Side-chain substitutions in a minibinder against a halobacterial oxidase domain

This site asked a binder to cover aromatic, methionine and proline side chains while also accommodating nearby lysines and exposed loop backbone, polar groups that are costly to take out of water without a new partner. The target was a pyridoxamine 5'-phosphate oxidase N-terminal domain-containing protein from Halobacteria. All structures and binding outcomes here were predicted computationally, and none was measured.

Target sequence: MSISPDAEEFIRDAKLMAHLATSIHDRPHVAPVWYTYDDGALFVLTGGKKLANIEQNPRVAISIEKNTDGDAEWMITLLGRATIHTESERINDAARKIFVKYLGSDKEAWPEYYRQSLTDEPPNTLIEIEIASATTMQF

Starting minibinder, 91 residues: MDLEELVEILEAEAKKSKNKKLFYLLIDVVKAMIKGDKKEKEKAIKIYLKEHEKLSGQDLSGIKPEDVDDDNDFLKEMMNYIFLYVEAKSQ

This is the structural model for those sequences.
């Protein structure tokens, strides 16, 4: 799998929603998620229908797009395979990285909702999405 | 985190935010979820989404209140939207 350095930097640094596509029995689902990127994988905290679908079908897709006033700057489409992680330490490590990305490095400034999620029994499950293919466009 | 704890957290966030109305509308959604009143939940979600669109500029018309069947997933998505698209603009 080959992602250009510029696309990889964009995926890593962009404070944007990723749109996660999951499916079961030909029924697709798409939802916005926060994520981090590291070395060919995305890390997402999830539950609900996304998690239920992934438990049955690990094939997922991710779309990330940056626009300014309707003019596209980046279009990213990723196909991947999700692995579910339930260990609290791993979930909390991923959560801290995600929250630093979206909320900043000053944990004391984070909204309480996010600070309180870092517990011995985290409310979310972690999925790791290994990227199998990528289509990336910069304009 | 149970829903009663979330109400307390959202009340605290409302006190710190310039967008107090949005947080109180979300609290109404959570309270309807606690009651288990489907019609009250749909109405509260509709009102919340309208204010969220106003503040964020997002088009959320694709979210139909009657189709929200996973309360925790909806609340997480809205919290992420608030802090990415509403509260970040207010800083």
């Amino acid at each position: 799998m080959s992602i250009s350095p510029d696309a990889e930097e964009f995926i890593r640094d962009a404070k944007l929603m990723a749109h996660l596509a999951t499916s079961i029995h030909d029924r697709p689902h798409v939802a916005p998620v926060w994520y981090t990127y590291d070395d060919g994988a995305l890390f997402v905290l999830t539950g609900g229908k996304k998690l239920a679908n992934i438990e049955q079908n690990p094939r997922v897709a991710i779309s990330i797009e940056k626009n300014t006033d309707g003019d596209a700057e980046w279009m990213i489409t990723l196909l991947g395979r999700a692995t579910i992680h339930t260990e609290s330490e791993r979930i909390n490590d991923a959560a801290r990285k995600i929250f630093v990305k979206y909320l900043g490095s000053d944990k004391e400034a984070w909204p309480e909702y996010y600070r309180q999620s870092l517990t011995d029994e985290p409310p979310n499950t972690l999925i790791e999405i290994e990227i199998a293919s990528a289509t990336t466009m910069q304009f | 985190m149970d829903l009663e704890e979330l109400v307390e957290i959202l009340e605290a966030e409302a006190k710190k935010s310039k967008n107090k109305k949005l947080f109180y509308l979300l609290i109404d959604v959570v309270k309807a979820m606690i009651k288990g009143d489907k019609k009250e939940k749909e109405k509260a979600i509709k009102i919340y989404l309208k204010e969220h669109e106003k503040l964020s500029g997002q088009d959320l018309s694709g979210i139909k209140p009657e189709d929200v069947d996973d309360d925790n997933d909806f609340l997480k998505e809205m919290m992420n939207y608030i802090f990415l698209y509403v509260e970040a603009k207010s800083q």

The starting binder made most of its contacts through helix 4, which ran from target K50 and N124 past W34 and Y114 to M17. Helix 1 lay against target P111, E112, Y113 and Q116. Each variant was made from, and compared with, the best design up to that point, called the parent.

Once E11K, K76Q and M79L were introduced, the predicted interaction strengthened greatly. On helix 4, Q76 kept the lysine's hydrogen bond to target N124 and replaced its packing against target L45 with a hydrogen bond to that residue's backbone. L79 met target Y113 and Y114 as the methionine had, and position 11 stayed outside the interface. A neutral amide may suit this spot better than a positive charge near target K50, although no substitution was tested alone. All three were carried forward.

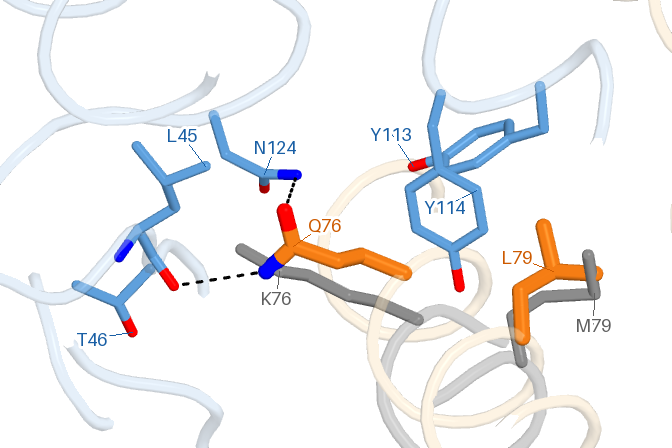
K76Q and M79L beside target L45, Y113, Y114 and N124, with old side chains gray, new ones orange and target residues blue. Throughout, dashed lines are the polar contacts of just the one model drawn; only those that persist from model to model count as bonds in the text.

The next variant carried E5K, Q76E and L79M, and the computed verdict was strongly destabilizing for binding. K5 gained a hydrogen bond to target Q116, and M79 kept the leucine's contacts. E76, however, lost the bonds to target L45 and N124. Glutamate lacks the amide's hydrogen bond donor, which may explain the loss. The parent was kept.

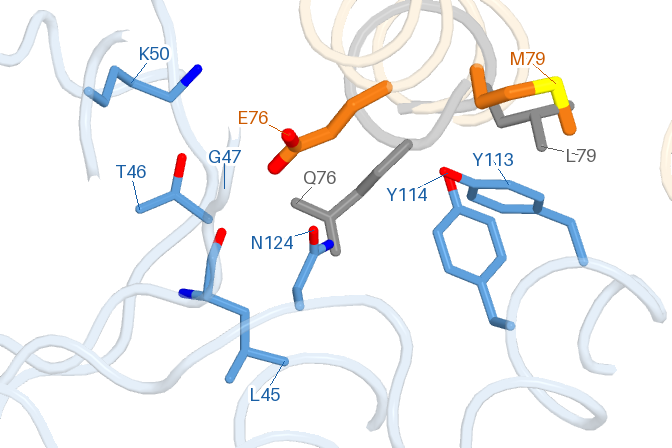
Q76E and L79M with target L45, K50, Y113, Y114 and N124.

Per the model, D69H, E77R and L79Y probably lowered affinity by a wide margin. The variant could not be placed reliably on the target. In the parent, L79 rested against target Y113, while D69 and E77 only grazed the surface. Crowding by the tyrosine and a more positive charge near target K49 and K50 were both plausible causes.

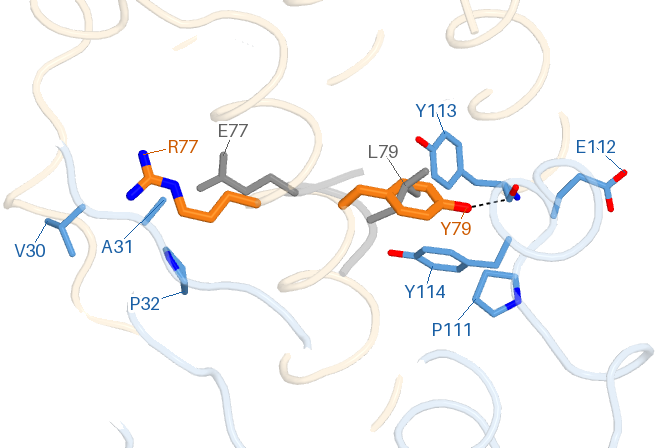
L79Y and E77R with target A31, P32, Y113 and Y114.

With I9D, Q58D and N72D in place, the modelled interaction weakened sharply. I9 on helix 1 had packed against target E112 and Q116, whereas D9 set a negative charge beside that glutamate. D72 still touched target P123 but lost the hydrogen bond to its backbone, whose carbonyl needs a donor. Either defect could have mattered, while position 58 made no lasting contact.

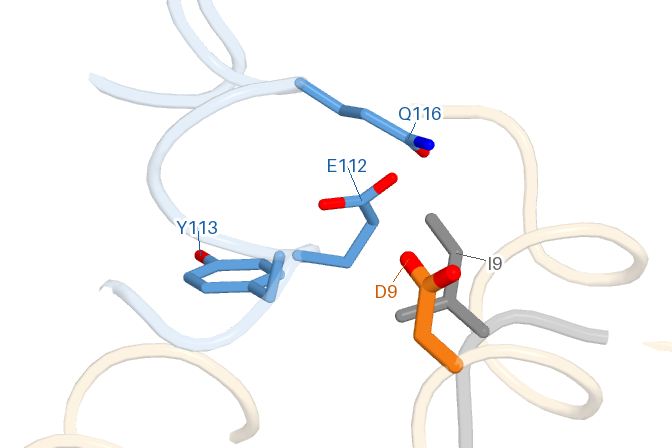
I9D with target E112, Y113 and Q116.

For L6S, D69N and N80Y, the prediction was a large destabilization of binding. N80 had packed against target W34 and hydrogen bonded to target Y114 through both side chain and backbone. The tyrosine instead lay against target M17, V33 and W34, and binder N72 lost its hold on target P123. Positions 6 and 69 had been marginal contacts, suggesting that extra packing at 80 was a poor trade for the hydrogen bonds.

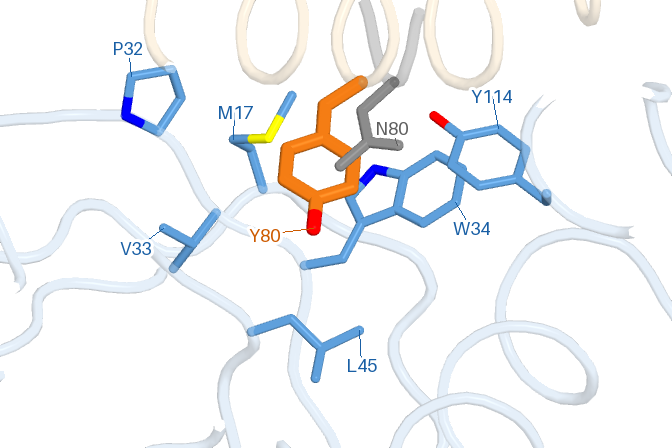
N80Y with target M17, V33, W34 and Y114.

The model indicated that D70S, N72M and N80P probably reduced affinity severely, and it gave no dependable arrangement for the complex. The replaced residues had hydrogen bonded to target G48, P123 and Y114, respectively. Proline also lacks a backbone NH and could have distorted helix 4 in the middle of the interface.

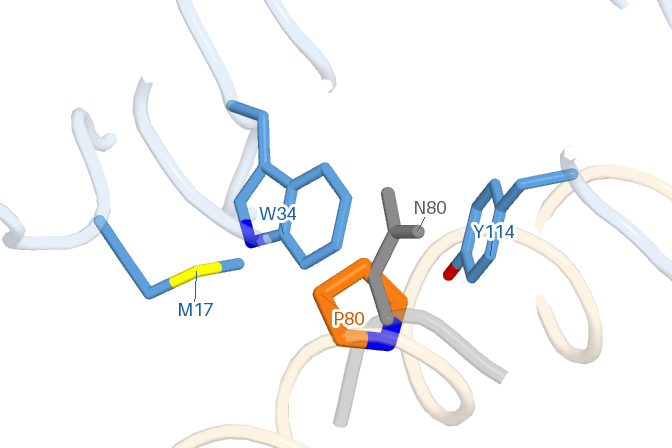
N80P with target M17, W34 and Y114.

After L26F alone was introduced, predicted binding became much weaker. Neither side chain at this helix 2 position steadily touched the target. Contacts shifted elsewhere: binder D73 lost its hydrogen bond to the target G47 backbone, while E77 gained a salt bridge to target K50. The larger ring may have disturbed the binder's own packing, but the contacts gave no clear explanation.

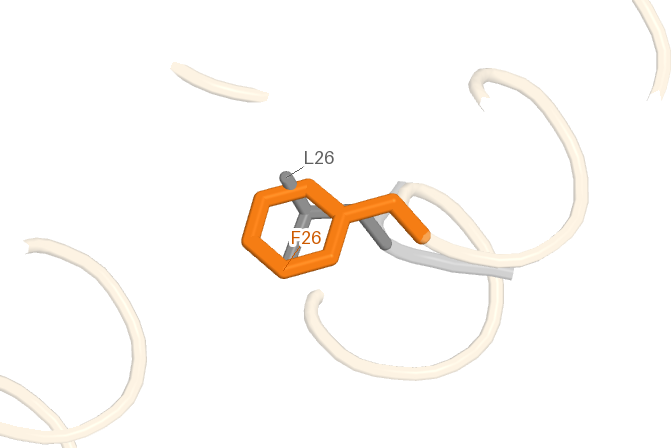
L26F, with no target residue near enough to be drawn.

A variant combining I9N, N72F and L84V was computed to be strongly destabilizing for binding, and its placement was uncertain. In the parent, L84 sat in a hydrophobic patch formed by target L16, M17, W34 and Y102, which the shorter valine might not reach. The other substitutions removed a nonpolar side chain from helix 1 and the amide that bonded to target P123, so the cause could not be assigned.

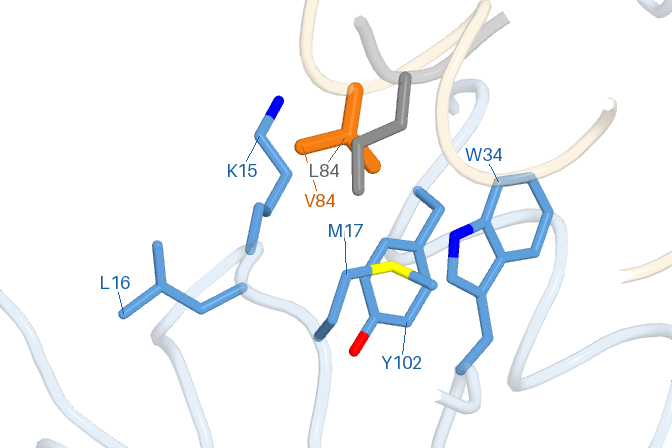
L84V with target L16, M17, W34 and Y102.

According to the model, D70H, D73K and L79W probably cost a great deal of affinity. No trustworthy complex emerged. D70 and D73 had bonded to the backbone of target G48 and G47, and D73 had also formed a salt bridge with target K50. A lysine there would face a like charge, and tryptophan at 79 might have been too bulky against target Y113.

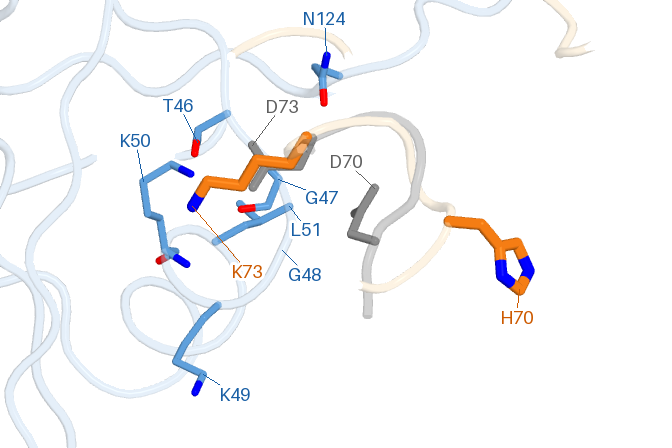
D73K and D70H, with the variant laid onto the parent's pose, beside target G47, G48, K49 and K50.

Once N72L, N80V and L84Q were made, the predicted interaction weakened greatly, with no reliable binding geometry. Nonpolar side chains replaced the amides that had bonded to target P123 and Y114, while an amide replaced the leucine against target L16 and M17. Each substitution plausibly mismatched the polarity of its surroundings.

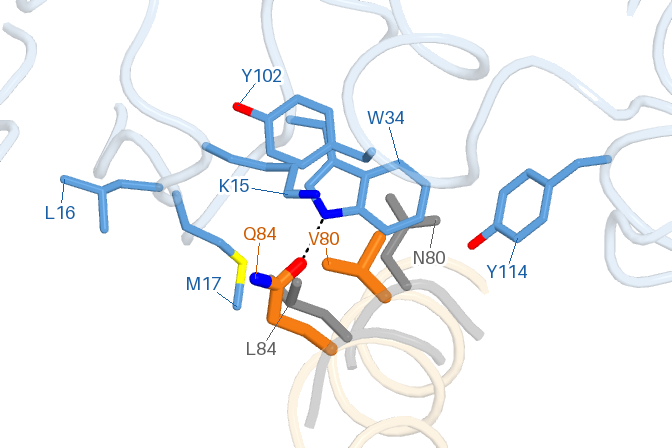
L84Q and N80V with target L16, M17, W34, Y102 and Y114.

The single substitution Y48F came out roughly neutral for predicted binding. This helix 3 position had no persistent target contact with or without its hydroxyl, consistent with that group contributing little to the interface. The parent was retained.

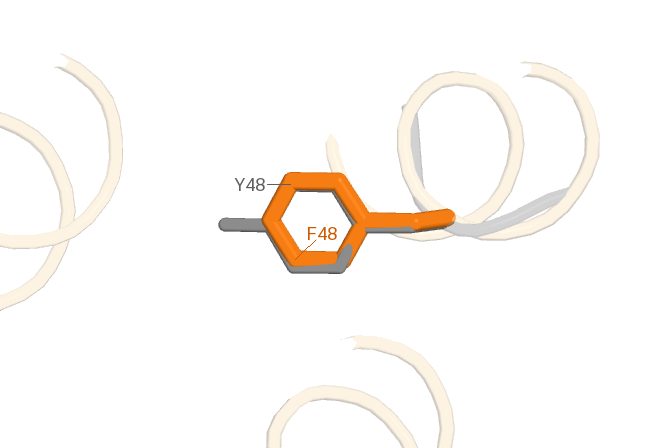
Y48F, with no target residue close enough to show.

Per the model, E5K, D70N and A88P probably boosted affinity. E5 had only brushed target Q116, whereas K5 packed against it and formed a hydrogen bond. N70 stayed against target G48 but lost the bond to its backbone. P88 made no steady contact, though its neighbor K89 now reached target P111, perhaps because proline restrained the binder's tail. E5K had earlier appeared in a much poorer variant, and its own contribution remained unresolved. All three substitutions entered the parent.

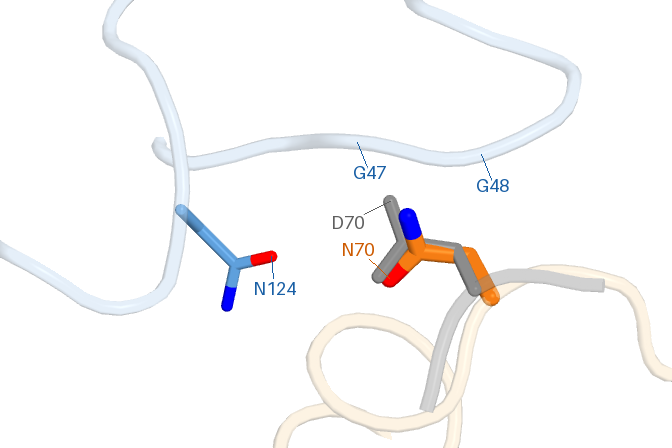
D70N with target G47, G48 and N124.

When E13G, N70D and N72M were introduced, the modelled interaction became far weaker. G13 lost the glutamate's packing against target P111, and glycine may also have loosened helix 1. M72 gave up both the packing and the hydrogen bond at target P123. D70 still lay against target G48, making that reversion the less likely cause.

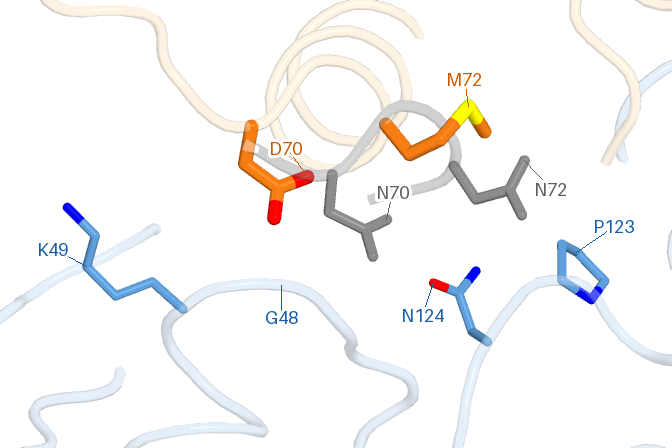
N72M and N70D with target G48, K49, P123 and N124.

The variant with E8K, N70D and N80H was predicted to destabilize binding severely. H80 packed against target M17, W34 and Y114 but, like tyrosine before it, failed to keep the hydrogen bonds to Y114. That again pointed to a need for the small amide. However, D70 also slipped off target G48, and binder M1 left target Q116 and S117. Position 8 remained outside the interface.

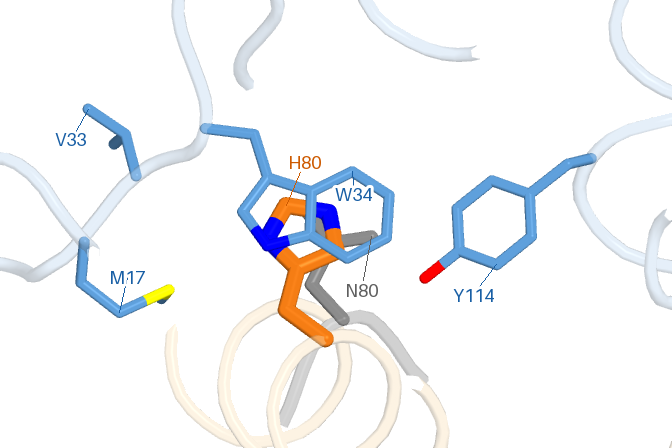
N80H with target M17, V33, W34 and Y114.

By the model's estimate, F83V alone probably lowered affinity. The phenylalanine had packed against target P111 and Y114. Valine kept the Y114 contact and touched target W34 and L103, but lost P111, as did binder E13. The broad ring apparently spanned the proline and tyrosine better than a short, branched side chain could.

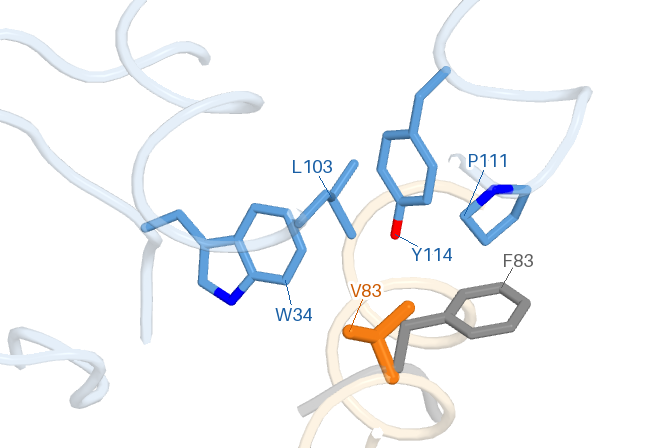
F83V with target W34, L103, P111 and Y114.

With E13V, D73Y and Y81I introduced, predicted binding fell steeply, and the binder's position was left in doubt. In the parent, E13 had touched target P111, D73 had engaged target G47 and K50, and Y81 had covered target M17 and P32. A ring at 73 may have crowded the glycine loop, while isoleucine at 81 offered less surface for packing.

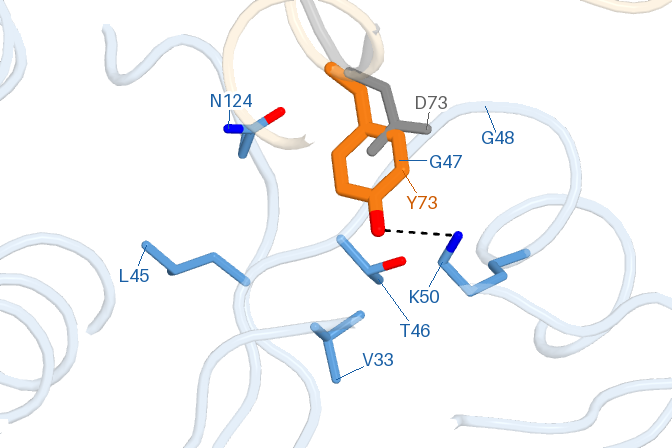
D73Y with target G47, G48, K50 and N124.

For E13L, K18P and N72D, the computed verdict was strongly destabilizing. L13 preserved the packing against target P111, and position 18 stayed clear of the target. D72 lost steady contact with target P123, and binder D73 shifted its hydrogen bond from the backbone of target G47 to that of K49. The missing donor at 72 was again a suspect, though an effect of proline on the fold could not be excluded.

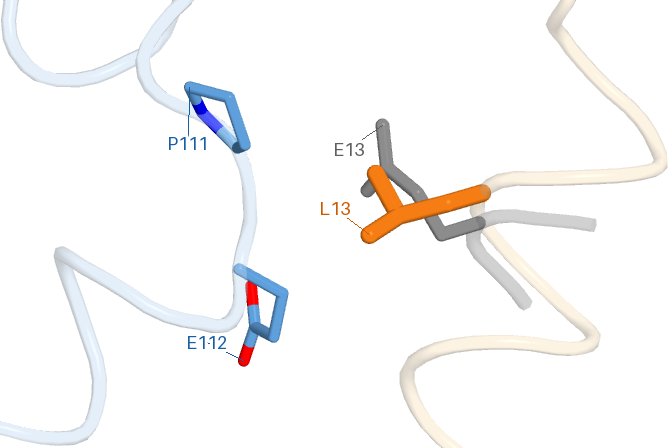
E13L with target P111 and E112.

The model suggested that D69I, N72Y and Y85D probably cut affinity sharply. None of the new side chains held a steady target contact. Y72 lost the asparagine's bond to target P123, and D85 lost the tyrosine's packing against target M17, whose nonpolar side chain would be a poor partner for a carboxylate.

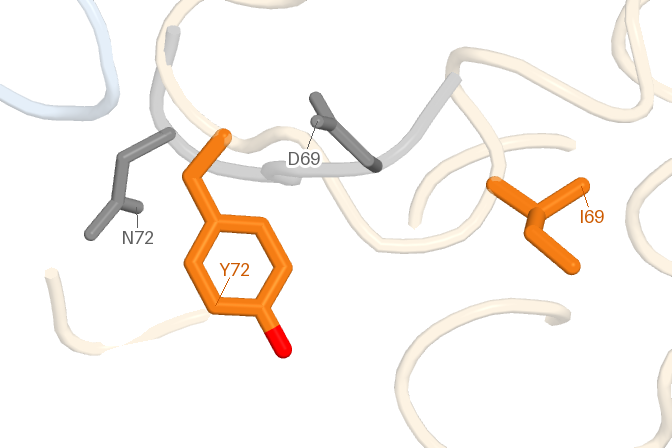
N72Y and D69I, with the old binder laid onto the new pose and no target residue near enough to be drawn.

Once D73S was introduced, the predicted interaction strengthened. Serine stayed against target G47, though without the hydrogen bond to it, and exchanged the salt bridge with target K50 for a hydrogen bond. Its own backbone bonded to target N124. Nearby, binder D69 settled against target G48 and bonded to the K49 backbone. A smaller polar residue may have let the two surfaces fit more closely, consistent with the poor showing of the variants with lysine or tyrosine here. The substitution was kept.

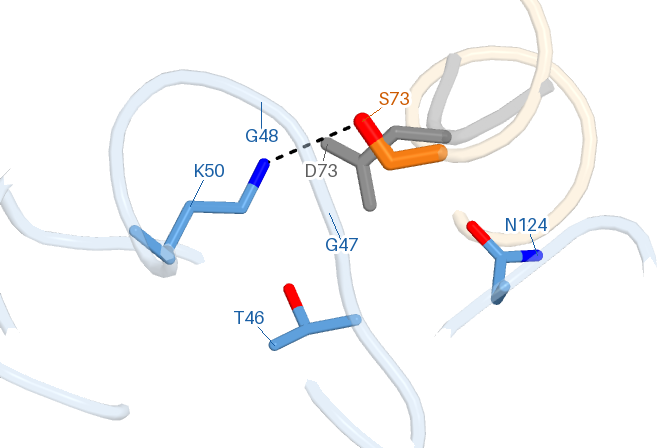
D73S with target G47, G48, K50 and N124.

The best design overall carried E5K, E11K, D70N, D73S, K76Q, M79L and A88P. Its predicted binding was far better than that of the starting design, and its interface was modelled with confidence.

Final sequence: MDLEKLVEILKAEAKKSKNKKLFYLLIDVVKAMIKGDKKEKEKAIKIYLKEHEKLSGQDLSGIKPEDVDNDNSFLQEMLNYIFLYVEPKSQ

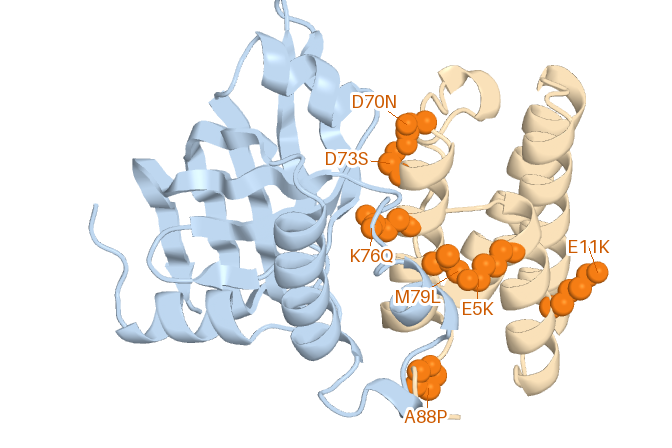
The final complex, with the target pale blue, the binder pale orange and side chains that differ from the start as orange spheres.

The predictions favored an interface carried by helix 4, polar at one end and largely hydrophobic at the other. They preferred neutral amides at binder positions 72, 76 and 80, bonding to the target P123 backbone, to target L45 and N124, and to target Y114, respectively. At 73, a small hydroxyl beside target G47 and K50 did better than a salt bridge. The favored packing residues were L79 against target Y113, F83 across target P111 and Y114, and Y81, L84 and Y85 around target M17. Helix 1 added support through K5 and nonpolar I9 near target Q116, and E13 against target P111.

The predictions disfavored acids at binder positions 9, 72, 76 and 85, bulky rings at 72, 73, 79 and 80, smaller side chains at 83 and 84, and proline within helix 4. Even away from the interface, phenylalanine at 26 was costly. Among the interface preferences, only those at 73 and 83 rested on single substitutions, and the rest were inferred from variants that changed several residues together.